The target is a winged helix family transcriptional regulator from Chloroflexota.

Target sequence: MSSDDTSGLKISNVTIDREGRQVYCCGQPVELTWLQFNLLVYLCDNANRVCFYDELLEHAWHYDPDPGDWPIVRLAISRLRKSFQDCLNCKGVSLQIRTVRQIGYSVQISKSSQTGNM

Starting minibinder sequence: QPPSRPVRALLTRWDKQGILKEDKKTVTATQYIDENGVIRLGDVLDLDLPISAYDEEDPNIAFAEDEDGDMYIIRAQ

Here is the predicted structure of the unmutated complex.
């Protein structure tokens, strides 16, 4: 998947502007820290596959992975999910980050959102 | 409101950019039993740092976030 597809791809009404480091949900800005933005972009760049805990630590936190630090990934994912809960009334759909127990996380992009995949 | 007691815990802190600032620093937290009989970490007594969430996978881990956006793991000893 190319990075251009991810930057223009809508994930349940979430739009990512990479150059501006801005995220919108139904046109409303979502306030993310630098870390949260980087984590989201990485997950979206690798959509529809599982990103492993160590992979996420290395790419979002930029240091050698340690399984004892896996809980910070869980916290960051929880905060990402919470940041998009404020879009509740926007079609009732939040950002869909799937938990894969003991392995990592995946952002799922539905095939029914087909505009960028043809 | 629940009875609590002090316990030793390890605190790790990252800033909002994800840079490690404290690594497994010994702190004193409170510990209590919640309404479901689960032992939980409460406030960190050395810091004005209320617990904001608990880890769903490891009951010995609690999370906090301060006003600057720093993220904390507090692990019960």
């Amino acid at each position: 998947m190319s990075s251009d597809d991810t930057s223009g791809l809508k994930i349940s009404n979430v739009t990512i502007d990479r150059e501006g480091r801005q995220v919108y949900c139904c046109g409303q800005p979502v306030e993310l820290t630098w870390l949260q933005f980087n984590l989201l972009v990485y997950l979206c760049d690798n959509a529809n596959r599982v990103c492993f805990y160590d992979e996420l630590l290395e790419h979002a936190w930029h240091y050698d992975p340690d399984p004892g630090d896996w809980p910070i990934v869980r916290l960051a994912i929880s905060r990402l999910r919470k940041s998009f809960q404020d879009c509740l009334n926007c079609k009732g759909v939040s950002l869909q980050i799937r938990t894969v127990r003991q392995i990592g996380y995946s952002v799922q992009i539905s095939k029914s959102s087909q505009t960028g995949n043809m | 409101q629940p009875p609590s007691r002090p316990v030793r815990a390890l605190l790790t802190r990252w800033d909002k950019q994800g840079i490690l600032k404290e690594d497994k620093k010994t702190v004193t937290a409170t510990q209590y039993i919640d309404e479901n009989g689960v032992i939980r970490l409460g406030d960190v007594l050395d810091l004005d740092l209320p617990i904001s969430a608990y880890d769903e996978e490891d009951p010995n881990i609690a999370f906090a976030e301060d006003e600057d956006g720093d993220m904390y793991i507090i692990r019960a000893q």

All structures and binding effects described here are computed predictions, not experimental measurements.

The first mutant, W14Y, has weaker predicted binding than the start, which remains the working design. Binder Trp14, on the first strand, rests against target Trp61, Asp69 and Ile72. The mutant cannot be placed reliably, but tyrosine's smaller ring probably covers this patch less fully.

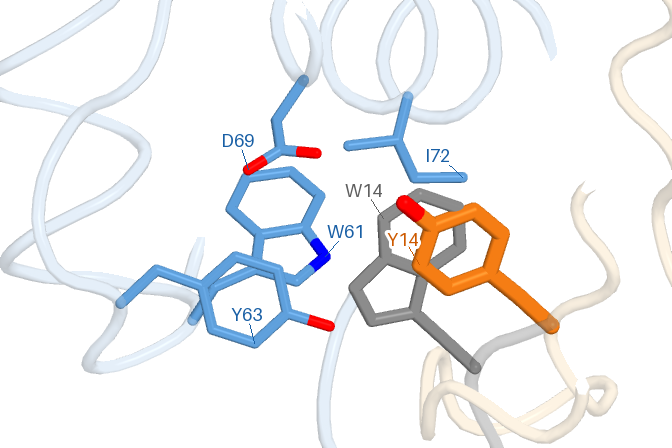
W14Y beside target Trp61, Tyr63, Asp69 and Ile72, with the old side chain gray, the new one orange and target residues blue. Dashes in these pictures mark polar contacts in a single prediction; a bond that most other predictions lack is treated as absent in the text.

With Q17M/G18L, the modelled interaction gets weaker. Both original binder residues lie in a loop, Gln17 grazing target Trp34 and Leu35, and Gly18 grazing target Leu35 and Trp61. The new contacts are uncertain; the loop may need glutamine's polar end, glycine's flexibility, or both.

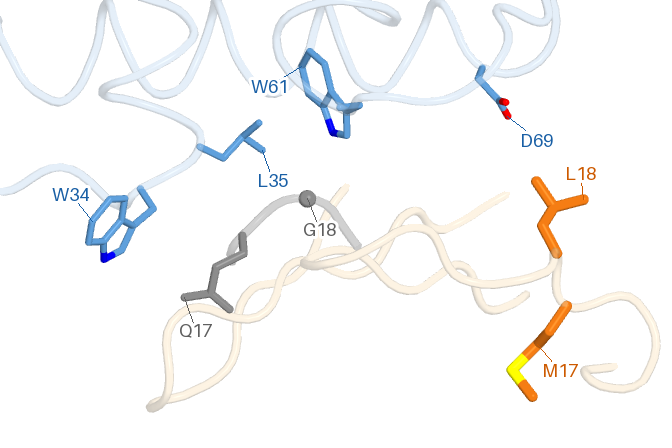
Q17M/G18L laid onto the earlier design's pose, with target Trp34, Leu35, Trp61 and Asp69.

G18A/E65D also weakens predicted binding. Alanine adds a methyl group to the same binder loop, while aspartate shortens the fifth-strand side chain that forms a salt bridge with target Arg79. No dependable pose emerges, and this mutant cannot separate the two effects.

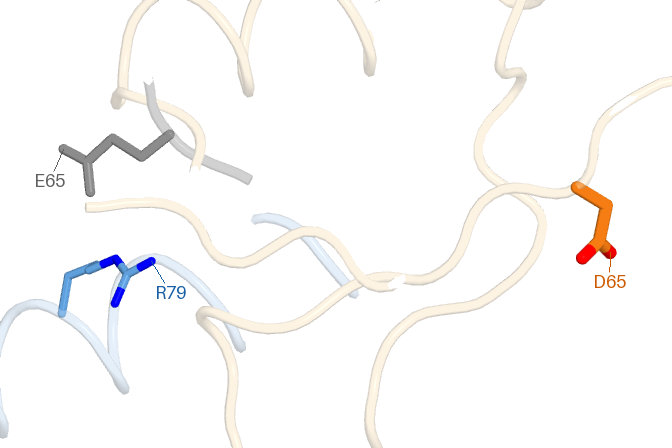
E65D laid onto the earlier design's pose, with target Arg79.

F63R/I73W makes the modelled interaction much weaker. Binder Phe63 lies against target Pro71 and Leu75, and Ile73, on the binder's next strand, meets target Pro71 and Ile72. Although the mutant's placement is unresolved, this nonpolar helical surface plausibly suits neither a charge nor a bulky indole at these sites.

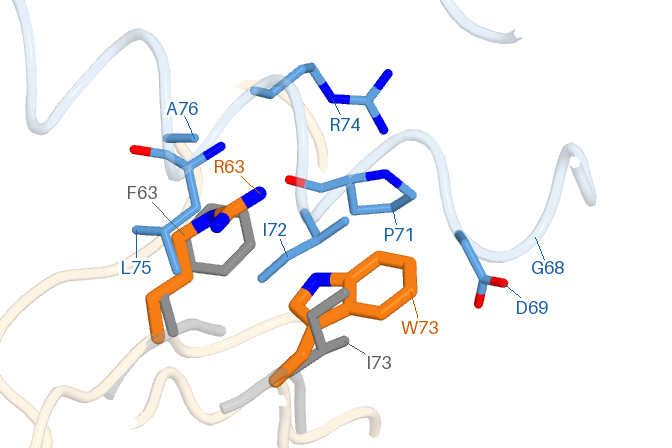
F63R/I73W laid onto the earlier design's pose, with target Gly68, Asp69, Pro71, Ile72, Arg74, Leu75 and Ala76.

Predicted binding is weaker for S52H/E65Q. Target Arg79 is only brushed by binder Ser52 but pairs with the charge of binder Glu65. Neutral glutamine cannot keep that salt bridge, a likely cost, though without a trustworthy pose the histidine may equally be responsible.

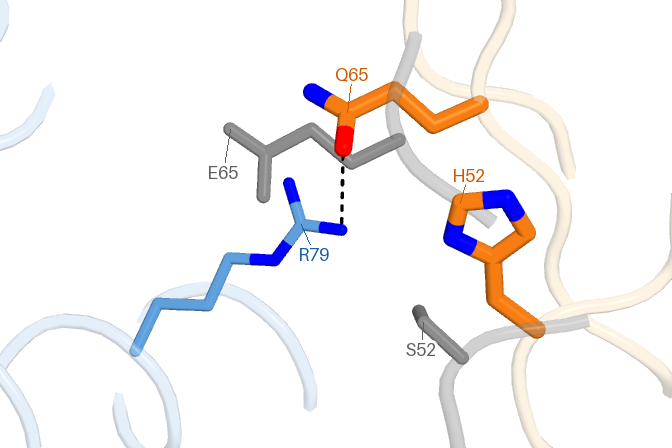
S52H/E65Q near target Arg79.

I73V strengthens the modelled interaction and becomes the working design. Where isoleucine touches target Pro71 and Ile72, valine in this model touches only Ile72. The contacts do not explain the gain, but a shorter side chain that still favors a strand may let the binder's sheet settle more comfortably against the helix.

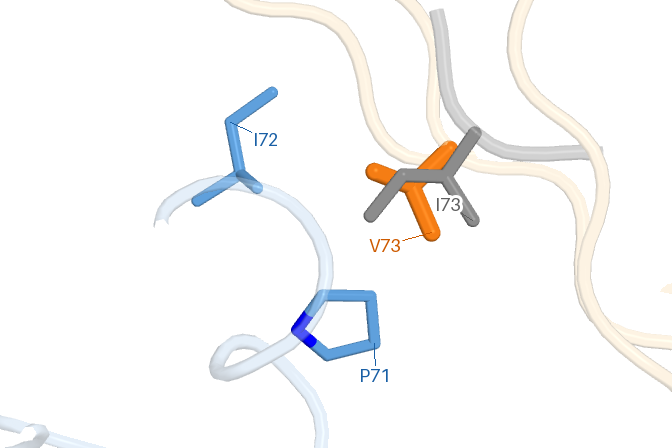
I73V with target Pro71 and Ile72.

With K24P/E65D, predicted binding is much stronger, and both replacements are carried forward. Binder Lys24 forms salt bridges with target Asp66 and Asp69, whereas proline makes no lasting contact; binder Asp65 keeps the bridge to target Arg79. Elsewhere, binder Gln17 gains hydrogen bonds to the backbone of target Trp34 and Leu35, and binder Glu57 gains one to target Tyr53. Proline may stiffen its loop in a shape that helps these contacts form. Aspartate at 65, earlier part of a weaker pair, is evidently acceptable in this setting.

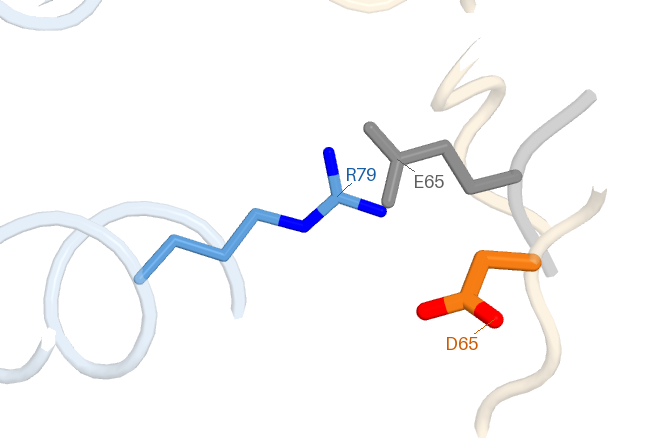
E65D with target Arg79.

G18S/F63Y leaves the modelled interaction much weaker. Binder Ser18 meets target Leu35 and hydrogen-bonds through its backbone to target Trp61, while binder Tyr63 retains the ring's packing and adds a hydrogen bond to the backbone of target Pro71. Binder Ile19 and Lys21 also gain polar contacts. However, binder Gln17 and Gly69 lose their hydrogen bonds to target Leu35 and Arg79, respectively, and binder Val73 leaves target Ile72. The new contacts seem to come at the price of a shifted fit.

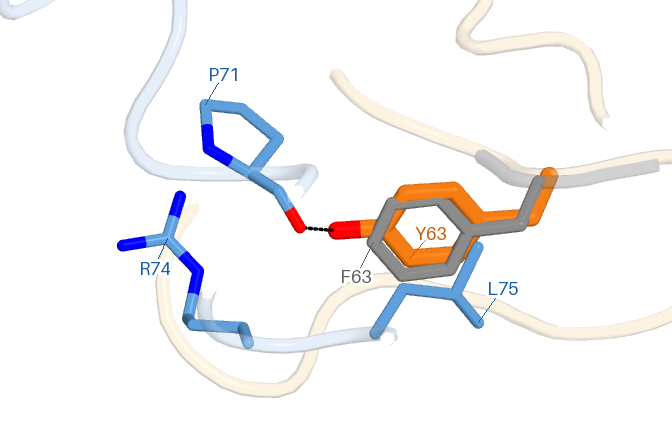
F63Y with target Pro71, Arg74 and Leu75.

The reversion P24K weakens predicted binding, so proline stays. Neither residue holds a steady target contact here, yet with lysine, binder Lys16 loses its packing against target Thr33, and binder Gln17 its packing and hydrogen bond with target Trp34. This isolates a benefit of Pro24, probably exerted through loop shape.

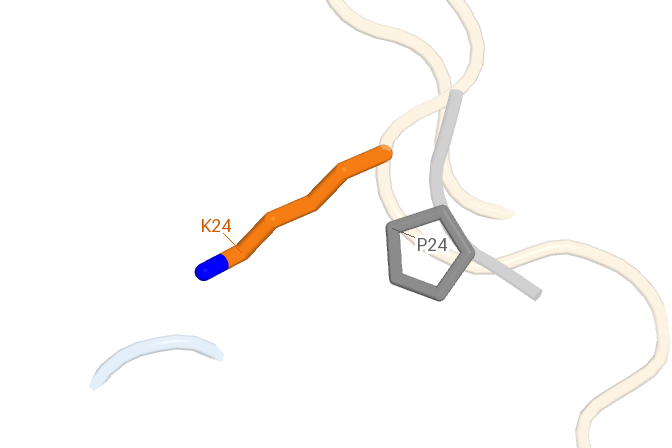
P24K, with no target residue close enough to be drawn.

For G69Q/V73F, the modelled interaction gets much weaker. In the working design, the backbone of binder Gly69 hydrogen-bonds to target Arg79, and binder Val73 now touches both target Pro71 and Ile72. The mutant has no reliable pose. Crowding at 73 would agree with the earlier tryptophan mutant, but losing glycine could also strain the backbone.

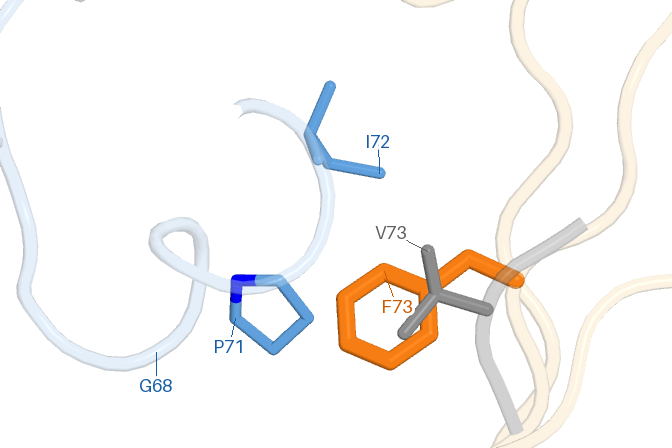
V73F with target Gly68, Pro71 and Ile72.

Q17R/E57D likewise gives much weaker predicted binding. Binder Glu57 forms a salt bridge with target Arg74, hydrogen-bonds to target Tyr53 and the Gln102 backbone, and lies against target Arg74, Arg101 and Gln102. Aspartate may be too short for this network, and arginine may fit poorly where binder Gln17 meets the backbone of target Trp34 and Leu35. With the mutant's placement uncertain, neither cause can be singled out.

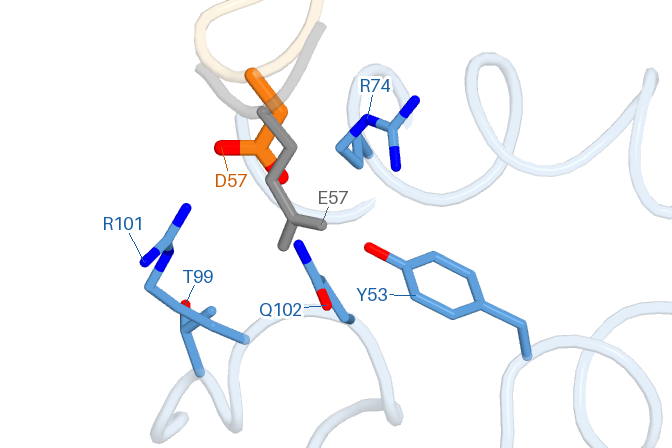
E57D with target Tyr53, Arg74, Thr99, Arg101 and Gln102.

I61V weakens the modelled interaction. Valine still touches target Pro71, as isoleucine does, but binder Gln17 loses its hydrogen bonds to the target backbone and binder Glu57 no longer packs against target Gln102. Trimming this side chain may alter how the binder sits.

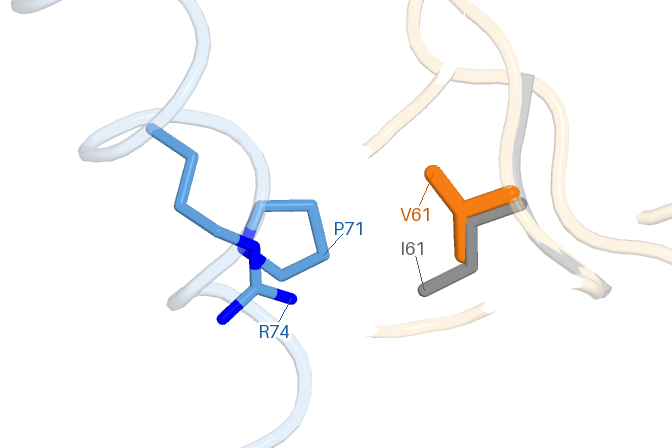
I61V with target Pro71 and Arg74.

Predicted binding is much weaker with T30R. Neither residue at this second-strand site makes a lasting target contact, and the loss of the hydrogen bond from binder Gln17 to target Leu35 hardly explains so large an effect. Threonine, which favors strands, may support the binder's own fold.

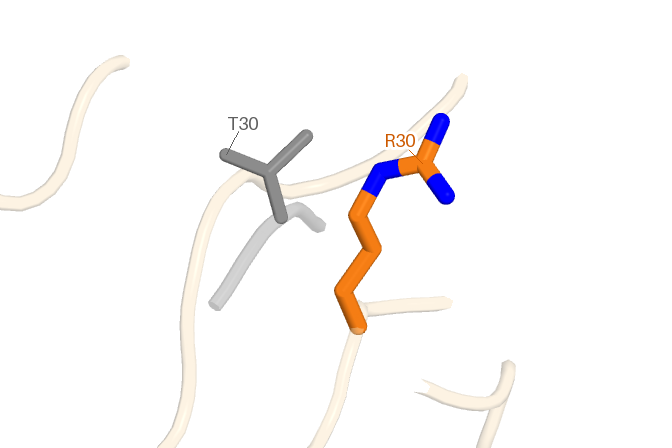
T30R, with no target residue near enough to be shown.

F63W/M71W makes the modelled interaction weaker. At binder position 63, tryptophan keeps target Leu75 but trades Pro71 for Arg74 and Ser78. At binder position 71, it keeps target Leu75 and Arg79 but trades Ile72 for Leu35 and Ala76. Binder Gln17 also stops packing against target Trp34, and binder Gly69 loses its bond to target Arg79, suggesting that the larger rings displace other parts of the interface.

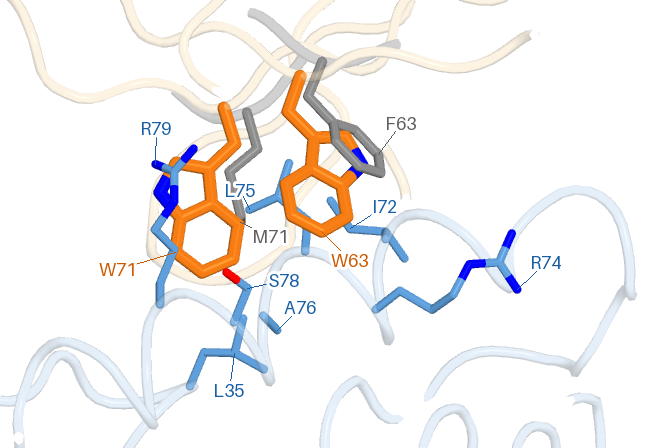
F63W/M71W with target Leu35, Ile72, Arg74, Leu75, Ala76, Ser78 and Arg79.

Q17D/I61V gives stronger predicted binding, and both replacements enter the working design. Binder Asp17 keeps glutamine's packing and hydrogen bond with target Trp34 but not the bond to Leu35, while binder Val61 still meets target Pro71. Since I61V alone is unfavorable, the gain points to Asp17, at least alongside valine. Target Trp34 lies at the start of a helix, where free backbone NH groups commonly welcome a negative charge, which may outweigh the lost bond.

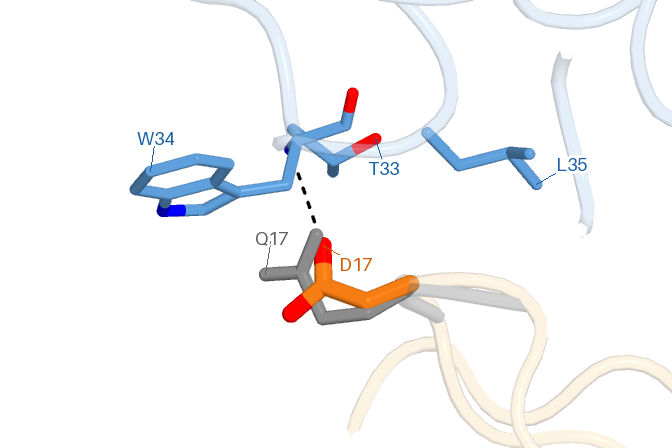
Q17D with target Thr33, Trp34 and Leu35.

With K16Y, the modelled interaction gets much weaker. Binder Lys16 lies against target Thr33 and hydrogen-bonds to it through the backbone. Tyrosine keeps only the packing, and the bond from binder Gly69 to target Arg79 disappears too. The rigid ring may move the loop and disturb the wider fit.

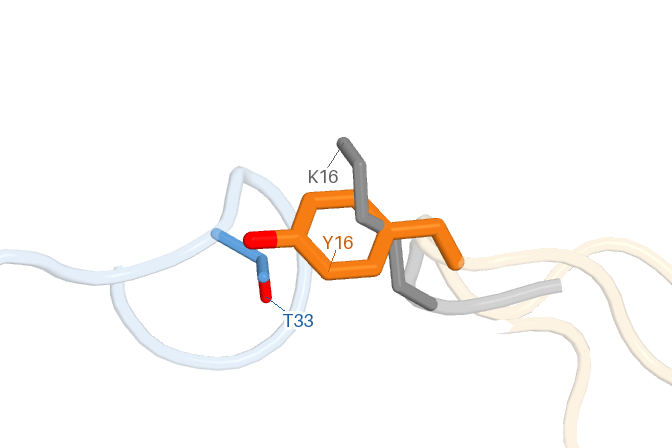
K16Y with target Thr33.

The best design overall carries Q17D/K24P/I61V/E65D/I73V. Its interface is modelled with confidence, and its predicted binding is much stronger than that of the start.

Final sequence: QPPSRPVRALLTRWDKDGILKEDPKTVTATQYIDENGVIRLGDVLDLDLPISAYDEEDPNVAFADDEDGDMYVIRAQ

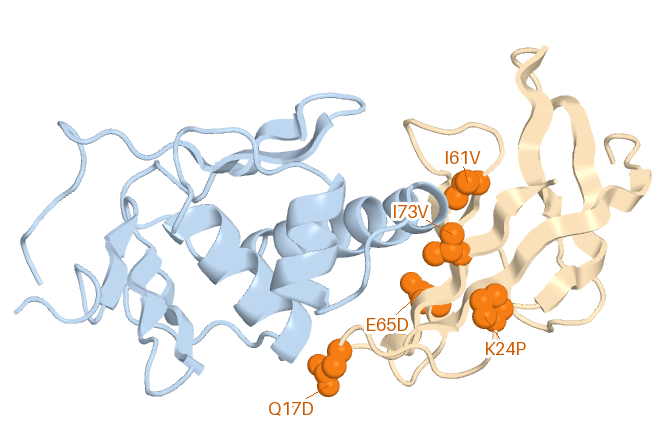
The whole final complex, with the target pale blue, the binder pale orange and side chains that differ from the start as orange spheres.

Taken together, the predictions favor a nonpolar strand surface over target Pro71, Ile72 and Leu75, supplied by binder Val61, Phe63, Met71 and Val73. Valine is preferred to isoleucine at 73, but at 61 it appears in an improved design only together with Asp17. Beside this surface, binder position 14 favors tryptophan over tyrosine for covering target Trp61, Tyr63, Asp69 and Ile72.

Around that core, the models favor acidic binder residues: Asp55 and Glu57 at target Arg74, Asp65 at target Arg79, and Asp17 at the backbone of target Trp34. They also favor keeping binder Lys16 and Gly69, whose backbones bond to target Thr33 and Arg79, and binder Pro24 and Thr30, which seem to act indirectly. Tyrosine at binder position 16 and arginine at 30 are best avoided. On the less certain evidence of paired replacements, so are large aromatics at 71 or 73, a shorter acid at 57, a neutral residue at 65, and replacing binder Gly18 or Phe63. Added contacts do not ensure stronger predicted binding when existing ones are lost in exchange.